# Fitting a small helical binder to a mixed protein surface

How does a protein grip a surface where greasy side chains lie among charged ones and exposed backbone? Burying hydrocarbon is usually favorable, but every polar group stripped of water needs a new partner. This site on a DUF2441 domain-containing protein from the Enterobacter cloacae complex poses that problem to a 71-residue minibinder. All structures and outcomes here are computed predictions, not laboratory measurements.

Target: MTTYYTVDRLGECRTGLEFTYQMLGIQISGTSEIFNVPVSRHGLRYVPMDVRNNNAMIEGIFEMVRAQHFPEKPTRFCCMFACESLEALNRCEQAMQQTSIRNIYSVEYAGAVHRGDMSLLASDGSLYEVQSRAMAYWMGETKDLYPDYVPRWEILIPLPVQLGELLL

Starting binder: GYEIEYLTEKEIEEGIEKIKKRHPELTEEVLEEVRDLARKYPKEESEILIEAILHVADKETVLNVINLFRQ

Folding the sequences together gives this model.
């Protein structure tokens, strides 16, 4: 059993809340084909959306690399995001230009998780540079992108998972 | 930081009209639930709700999107 930490940015969570997924049916434009995928609320920001957005393209490349080379790892589109410590959580929140931390919950989880450096999802670089960063992310590695680089380690917890205690 | 912005009632109704066109089978009960969720959440979340509904294939998936917002 390991304790992880997550942030309730919307103020909607409570102790014991079960994070789960829903099946999304996406009709393939111009056909009768429906693509069915499990998604979390975070996955909803990407899975049904137009891929013209740079963030959507980066997330898509990372998911394609996962699906092809690391199918046992939890997808970013169907997981709970957490961190292994409060310091790690603060690092991730500050790097996203968040100046205040909302309610922090503990999460007790015993199963396999993925630990990845979320800084690798940066939008810079050519297509194959993004693919190379995705490989590193799913391998649980980081890249020495520049001097003084500090990785931002996030934890992907497979759904469903129950939220623990409110800590702050 | 920035202040939290919400969709106006006009913006919500514009989204509802698009949803009605895309999914004409939806009842007023379902549409009112979408309105309530769109009022509840900040603008970015409400835009995701509406946009996701516009991109999904059928009523069953619309209800699944709504369930992701209900908790």
């Amino acid at each position: 059993m390991t304790t992880y930490y997550t942030v309730d940015r919307l103020g909607e969570c409570r102790t014991g809340l079960e994070f789960t997924y829903q099946m999304l049916g996406i009709q393939i434009s111009g056909t009768s084909e429906i693509f069915n995928v499990p998604v979390s609320r975070h996955g909803l920001r990407y899975v049904p959306m137009d891929v013209r957005n740079n963030n959507a393209m980066i997330e898509g490349i990372f998911e394609m690399v996962r699906a092809q080379h690391f199918p046992e790892k939890p997808t970013r589109f169907c997981c709970m995001f957490a961190c292994e410590s409060l310091e790690a959580l603060n690092r991730c929140e500050q790097a996203m230009q968040q100046t205040s931390i909302r309610n922090i919950y503990s999460v007790e989880y015993a199963g396999a998780v993925h630990r990845g450096d979320m800084s690798l999802l940066a939008s810079d670089g050519s297509l194959y540079e993004v693919q190379s960063r995705a490989m590193a992310y799913w391998m649980g590695e980081t890249k020495d992108l520049y001097p003084d680089y500090v990785p931002r380690w996030e934890i992907l917890i497979p759904l469903p998972v129950q939220l623990g205690e409110l800590l702050l | 930081g920035y202040e939290i912005e919400y969709l106006t009632e006009k913006e919500i109704e514009e989204g509802i009209e698009k949803i009605k066109k895309r999914h004409p089978e939806l009842t007023e009960e379902v549409l009112e639930e979408v309105r309530d969720l769109a009022r509840k959440y900040p603008k970015e979340e409400s835009e995701i709700l509406i946009e996701a509904i516009l991109h999904v294939a059928d009523k069953e998936t619309v209800l699944n999107v709504i369930n992701l917002f209900r908790q």

Each mutant carries replacements in the binder and is compared with the baseline, the best design so far.

## 1. What does I12V + V65I + F69Y do?

In binder helix 4, Val65 touches target Leu44, and Phe69 touches target Arg41 and Leu44. Ile12, in helix 1, has no steady contact.

Result: A predicted gain, and this mutant becomes the baseline. Ile65 adds target Leu24, Tyr69 keeps the old ring's partners, and Val12 stays off the interface. Extra hydrophobic contact may help, but no single replacement can be credited.

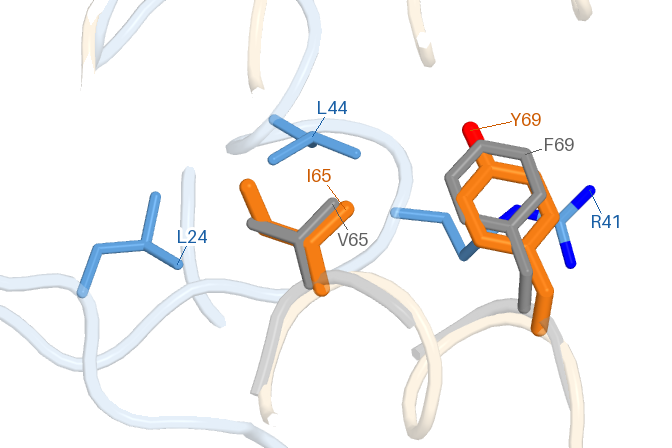
F69Y and V65I, with old side chains gray, new ones orange, and target Leu24, Arg41 and Leu44 blue. Only one of the repeated predictions is pictured each time, with dashes for its possible hydrogen bonds; only those that persist from model to model count as bonds in the text.

## 2. How does I65M fare?

Binder Ile65 rests against target Leu24 and Leu44.

Result: A large predicted loss, so isoleucine stays. Methionine reaches both leucines too, which suggests that shape matters: a flexible, unbranched chain may cost more to hold in place.

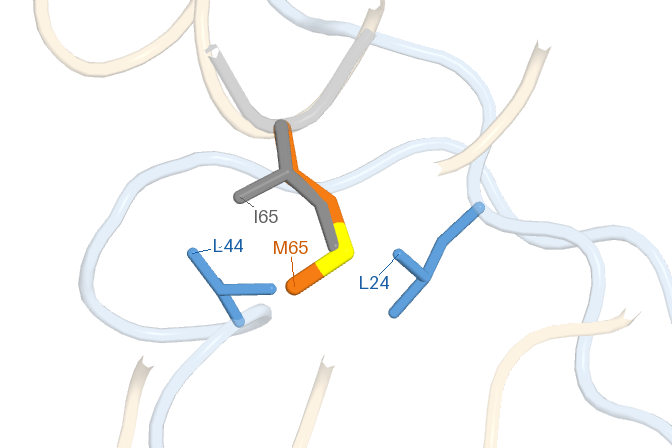
I65M beside target Leu24 and Leu44.

## 3. Does the charge reversal K10E matter?

Lys10, in binder helix 1, makes no lasting target contact.

Result: It is predicted to be tolerated, and the baseline stands. Glutamate finds no partner either, probably explaining the indifference.

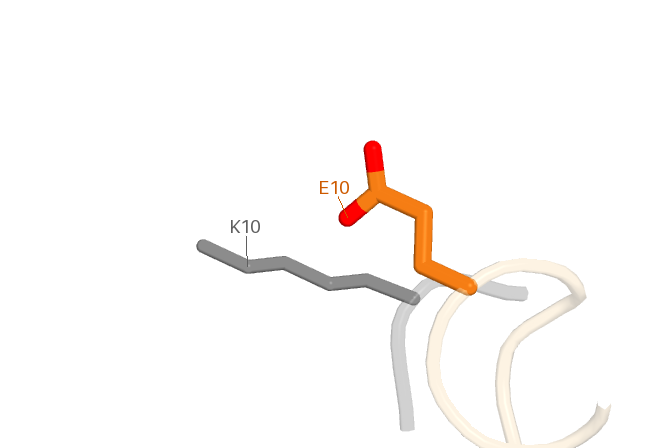
K10E, with no target residue near enough to draw.

## 4. What follows from P42V + T61I?

Binder loop residue Pro42 touches target Leu10. Thr61, in helix 4, touches target Leu24 and hydrogen-bonds to the backbone of target Gly25.

Result: The pair is predicted to be severely damaging and is dropped. The binder cannot be placed reliably, so new contacts are unknown. Losing proline's rigidity or threonine's hydroxyl could be responsible.

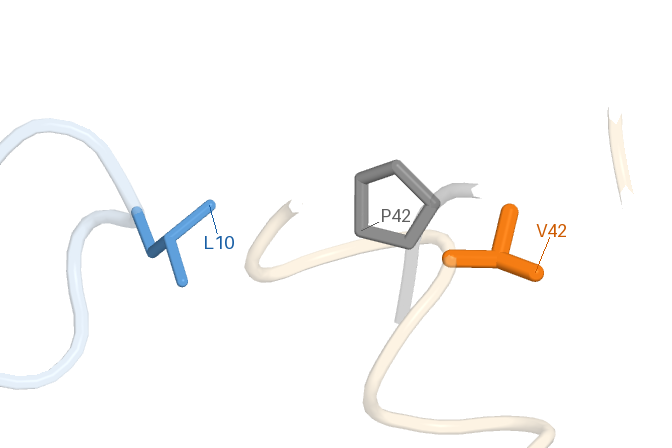
P42V near target Leu10, with the mutant laid onto the earlier pose.

## 5. What about T61N alone?

Binder Thr61 trades its hydroxyl for an amide beside target Leu24 and Gly25.

Result: Superior by the score, this becomes the baseline. Asn61 keeps the bond to Gly25's backbone and lies against that glycine instead of Leu24. Elsewhere, binder Arg22 gains a hydrogen bond to target Gln27. The amide may fit this exposed backbone better.

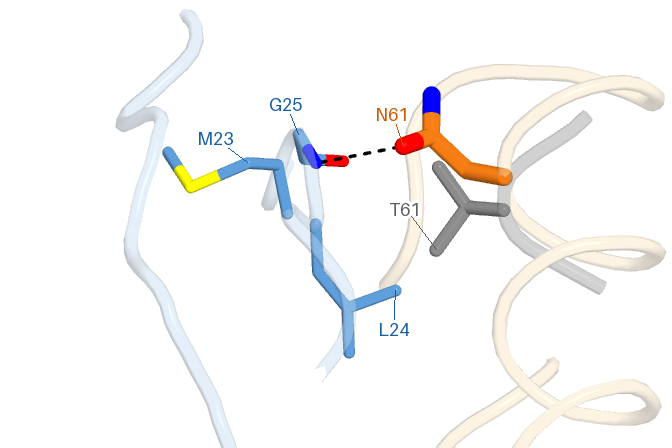
T61N beside target Met23, Leu24 and Gly25.

## 6. How does L49I + I65V compare?

Leu49, in binder helix 3, has no steady target partner. Ile65, touching target Leu24 and Leu44, reverts to its original valine.

Result: The pair is predicted to be advantageous and is carried forward. Val65 keeps only Leu44, and Ile49 makes no steady contact. Among other changes, binder Leu68 gains a backbone hydrogen bond to target Arg41. The helices may settle differently, though the two effects cannot be separated.

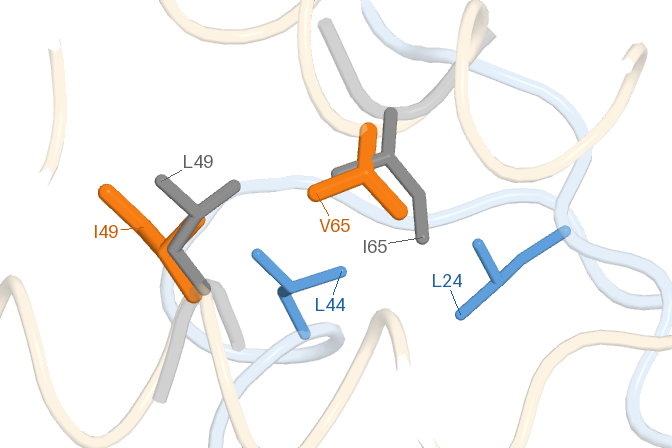
I65V and L49I with target Leu24 and Leu44.

## 7. What happens with A57R + L68A?

Binder loop residue Ala57 bonds backbone to backbone with target Gly25 and touches target Ile34. Leu68, in helix 4, nestles among target Tyr21, Gln22, Ser40, Arg41 and Leu44.

Result: A large predicted loss, and neither is kept. Arg57 preserves alanine's contacts, whereas Ala68 retains only its backbone bond to Arg41. The space vacated by leucine is the likelier cause.

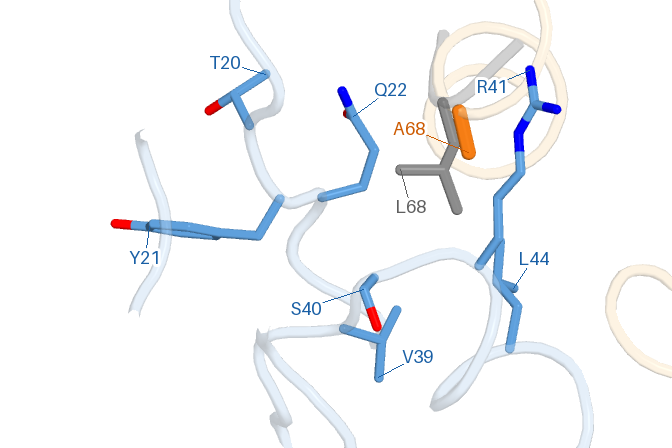
L68A among target Tyr21, Gln22, Ser40, Arg41 and Leu44.

## 8. What does R22K + A57D change?

Arg22, in binder helix 1, hydrogen-bonds to target Gln27, while Ala57 meets target Gly25 and Ile34.

Result: Predicted binding is about level, so the baseline remains. Lys22 loses the hydrogen bond, and Asp57 gives up both partners and only grazes Gln27. Binder His55 also loses its backbone bond to Gln27. New contacts with target Met49 and Leu24 may compensate.

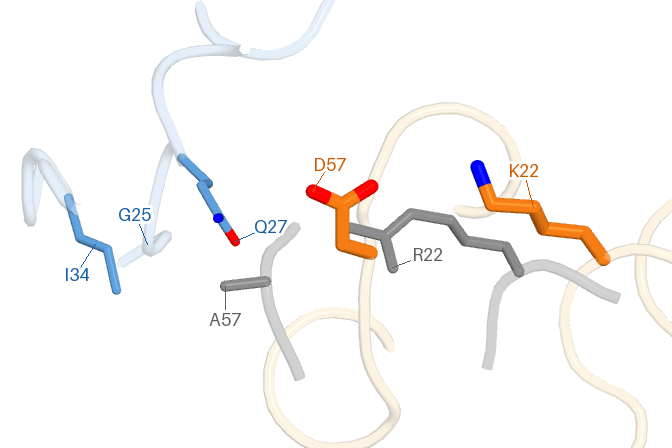
A57D and R22K with target Gly25, Gln27 and Ile34.

## 9. Where does R22F + Q71I lead?

Both binder residues make hydrogen bonds: Arg22 to target Gln27, and the terminal Gln71 to target Thr20.

Result: A predicted gain gives a new baseline. Phe22 has no steady contact, while Ile71 lies against target Glu12 and Leu17. Hydrophobic packing at the chain's end is a plausible reason, although the replacements arrive together.

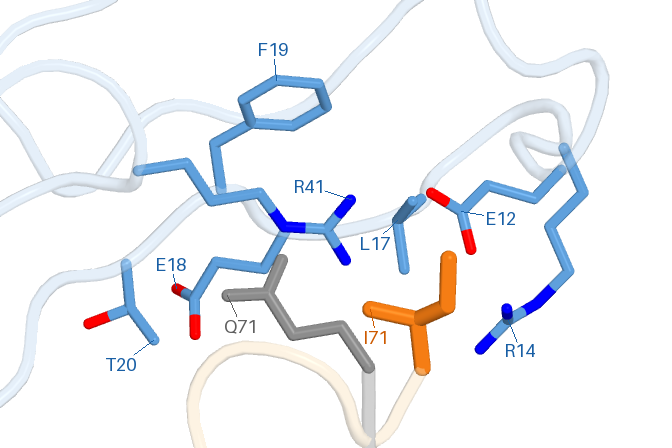
Q71I near target Glu12, Leu17 and Thr20.

## 10. What is the effect of V65Q?

Binder Val65 sits against target Leu44.

Result: Far inferior by the score, the mutant is set aside. No dependable bound arrangement emerges. Glutamine is flexible like methionine and also polar, probably a poor match for a leucine surface.

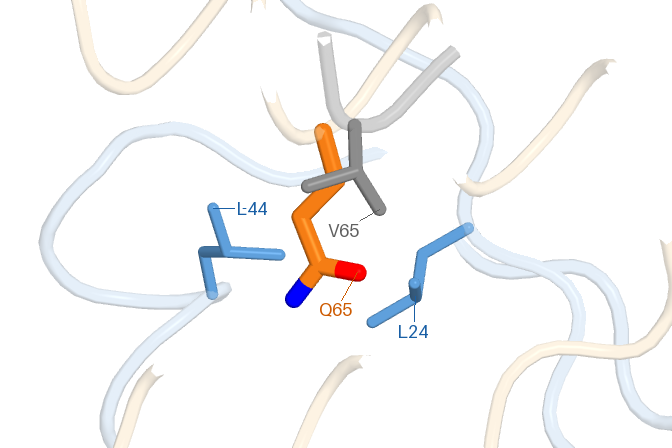
V65Q with target Leu24 and Leu44.

## 11. How does Y41K play out?

Binder loop residue Tyr41 touches target Leu10 and Glu12, hydrogen-bonding to the latter.

Result: It is predicted to be damaging, so tyrosine stays. Lysine forms a salt bridge with Glu12 but leaves Leu10 and sits near target Arg41. Charge repulsion and lost ring packing may outweigh the bridge.

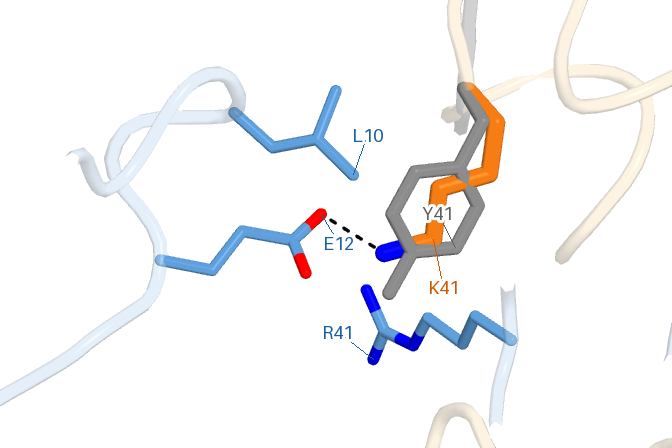
Y41K beside target Leu10, Glu12 and Arg41.

## 12. What comes of H55K + N61D + I71Q?

His55, in binder helix 3, touches target Pro48 and shares a backbone bond with target Gln27. Asn61 bonds to target Gly25, and Ile71 touches target Glu12 and Leu17.

Result: A predicted loss leaves the baseline unchanged. Lys55 and Asp61 keep their predecessors' contacts, while Gln71 retains only Leu17. Reduced terminal packing or the cost of partly burying new charges could explain it.

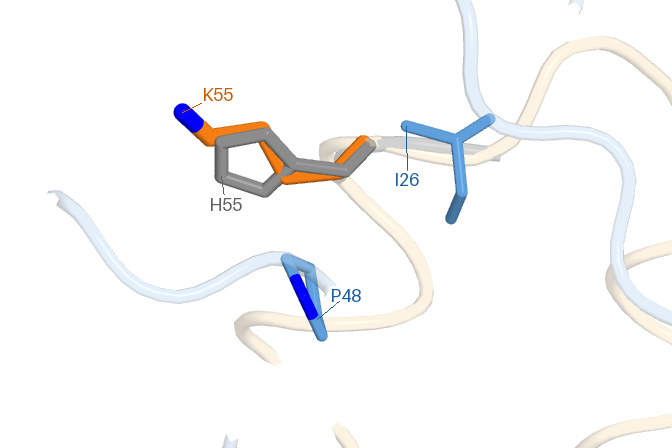
H55K near target Ile26 and Pro48.

## 13. How does the site respond to A52R?

Ala52, in binder helix 3, puts its methyl group against target Leu44.

Result: The mutant is inferior by the score and is not kept. Arginine hydrogen-bonds to the backbone of target Leu44 and Arg45 and reaches target Pro48. However, binder Ile48 loses Leu44 and binder His55 loses Pro48, suggesting that the long side chain crowds its neighbors.

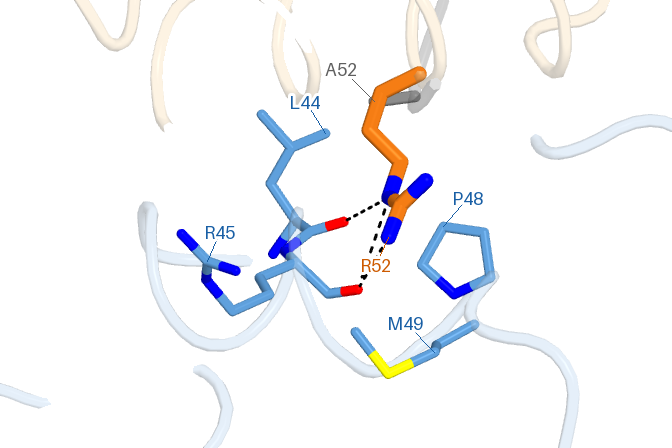
A52R with target Leu44, Arg45, Pro48 and Met49.

## 14. Does F22D make a difference?

Binder Phe22 has no regular partner on the target.

Result: The replacement is predicted to be neutral and is not adopted. Aspartate makes no steady contact either. The ring seems dispensable, which points toward Ile71 as the source of mutant 9's gain.

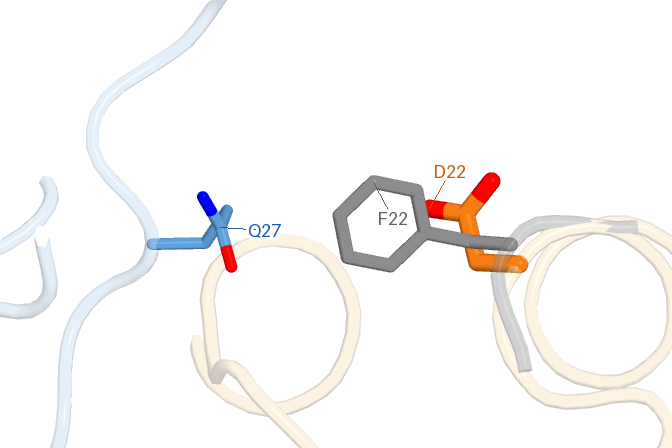
F22D with target Gln27.

## 15. What does P42M + E44P + I48V bring?

Binder Pro42 touches target Leu10. In helix 3, Glu44 forms a salt bridge with target Arg45, and Ile48 leans on target Leu44 and Arg45.

Result: The trio is predicted to be highly damaging and is discarded. The binder shifts, Met42 and Pro44 lack steady contacts, and Val48 only brushes Arg45. Each replacement removes an interaction, and relocating a proline may also reshape the loop and helix.

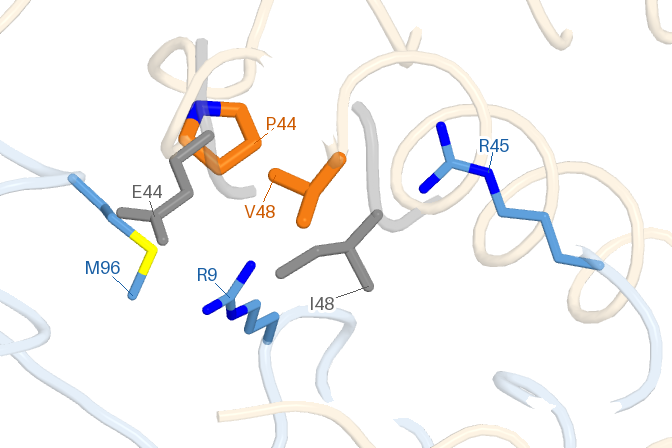
I48V and E44P with target Arg9, Arg45 and Met96, the old binder laid onto the new pose.

## 16. How does F22N + H55Q + Y69E fare?

Binder Phe22 is off the interface, His55 meets target Gln27 and Pro48, and Tyr69 covers target Arg41 and Leu44.

Result: A large predicted loss, so the baseline holds. Glu69 forms salt bridges with target Arg41 and Arg45, Gln55 adds a bond to Pro48's backbone, and Asn22 stays unengaged. Meanwhile, binder Tyr41 loses target Glu12 and binder Pro42 loses target Leu10. The new polar links may not repay the missing ring and loop contacts.

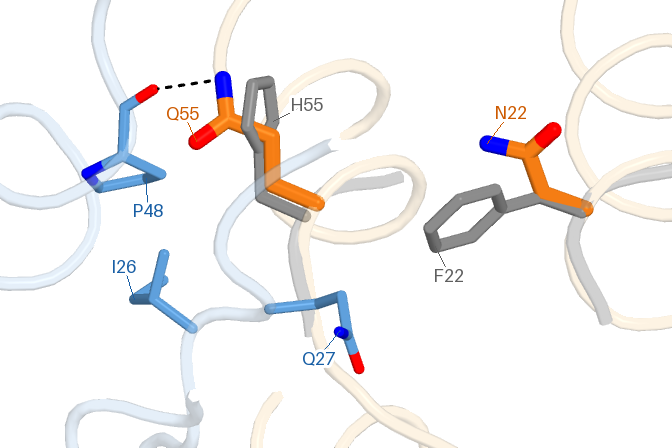
H55Q and F22N with target Ile26, Gln27 and Pro48.

## 17. What happens with A52I + I71Q?

Binder Ala52 touches target Leu44, and Ile71 touches target Glu12 and Leu17.

Result: The pair is far inferior by the score and is dropped. Ile52 adds target Ile26, Val47 and Pro48, but binder His55 loses Pro48, and Gln71 only skims the target. Crowding at 52 may compound weaker packing at 71.

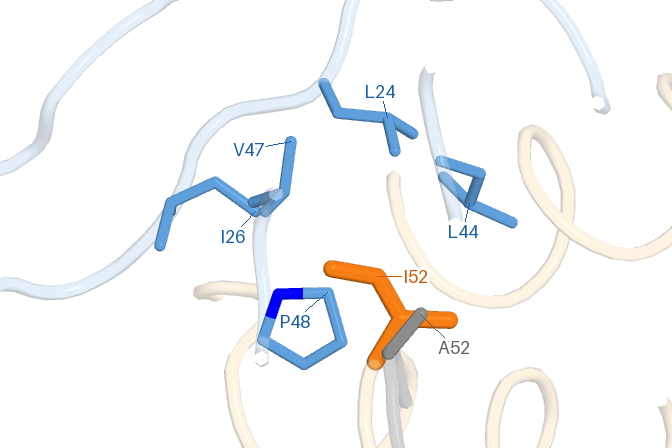
A52I among target Leu24, Ile26, Leu44, Val47 and Pro48.

## 18. What does L68F do?

Binder Leu68 spans target strand residues Tyr21 and Gln22 and the stretch holding target Ser40, Arg41 and Leu44.

Result: It is predicted to be strongly damaging, so leucine remains. Phenylalanine keeps most partners but exchanges Leu44 for target Val39. A broad, flat ring probably fits this space less well than leucine's branched tip.

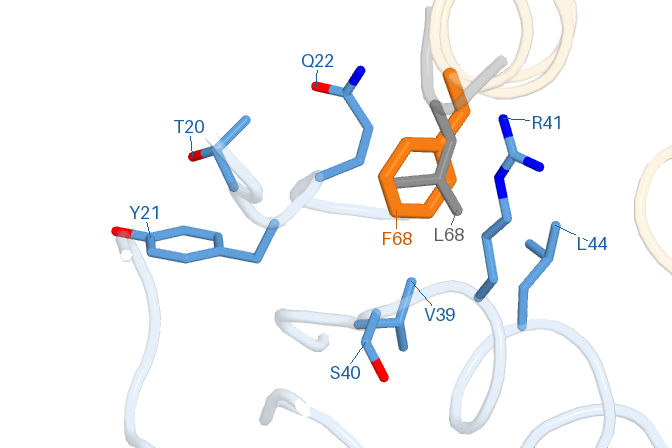
L68F among target Tyr21, Gln22, Val39, Ser40, Arg41 and Leu44.

## 19. How does A52M + N64V + I71A compare?

Asn64, in binder helix 4, hydrogen-bonds to the backbone of target Met23. Ala52 meets target Leu44, and Ile71 meets target Glu12 and Leu17.

Result: A large predicted loss, and none is kept. The binder moves, with Met52 on target Leu44 and Arg45, Val64 on target Gln22 and Leu44, and Ala71 detached. Added bulk, the missing hydrogen bond and lost terminal packing could all contribute.

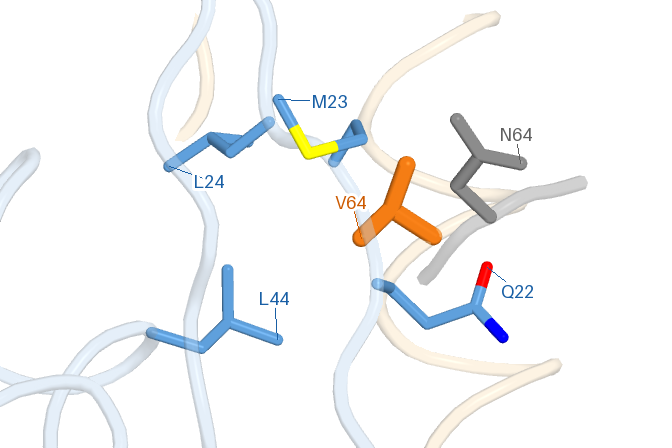
N64V near target Gln22, Met23, Leu24 and Leu44.

## What this target wants from a binder

The best design is mutant 9, far superior to the start in predicted binding. It carries I12V + R22F + L49I + T61N + F69Y + Q71I, of which only T61N shows its gain in isolation.

Final binder: GYEIEYLTEKEVEEGIEKIKKFHPELTEEVLEEVRDLARKYPKEESEIIIEAILHVADKENVLNVINLYRI

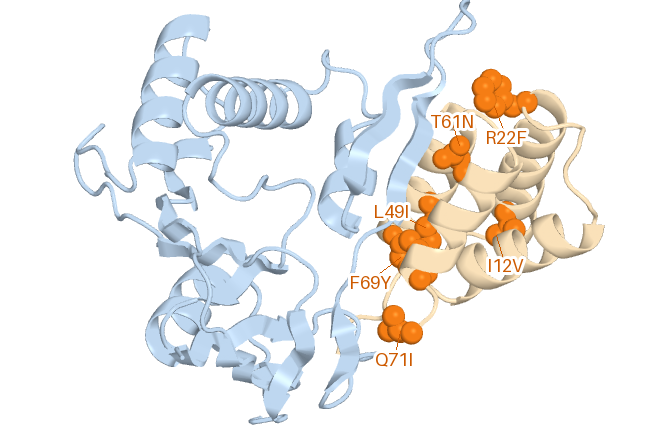
The final complex, with the target pale blue, the binder pale orange, and side chains that differ from the start as orange spheres.

The predictions favor a closely fitted hydrophobic cluster around target Leu44, built from binder Ile48, Ala52, Val65, Leu68 and Tyr69. Shape appears to matter throughout: a small residue at 52, a compact branched one at 65, leucine at 68, and probably an aromatic ring at 69.

Around that cluster, they favor neutral polar side chains facing the target's strand backbone, with Asn61 at target Gly25 and, less certainly, Asn64 at target Met23. Binder Tyr41 and Pro42 cover target Leu10, Glu44 pairs with target Arg45, and a hydrophobic residue at 71 appears to suit target Leu17. Binder positions 10 and 22 tolerate changes in charge.

The predictions argue against bulk at 52, long or polar chains at 65, resizing Leu68, and lysine at 41, close to target Arg41. Extra salt bridges and hydrogen bonds bring no predicted benefit in the mutants that sacrifice existing packing to make them.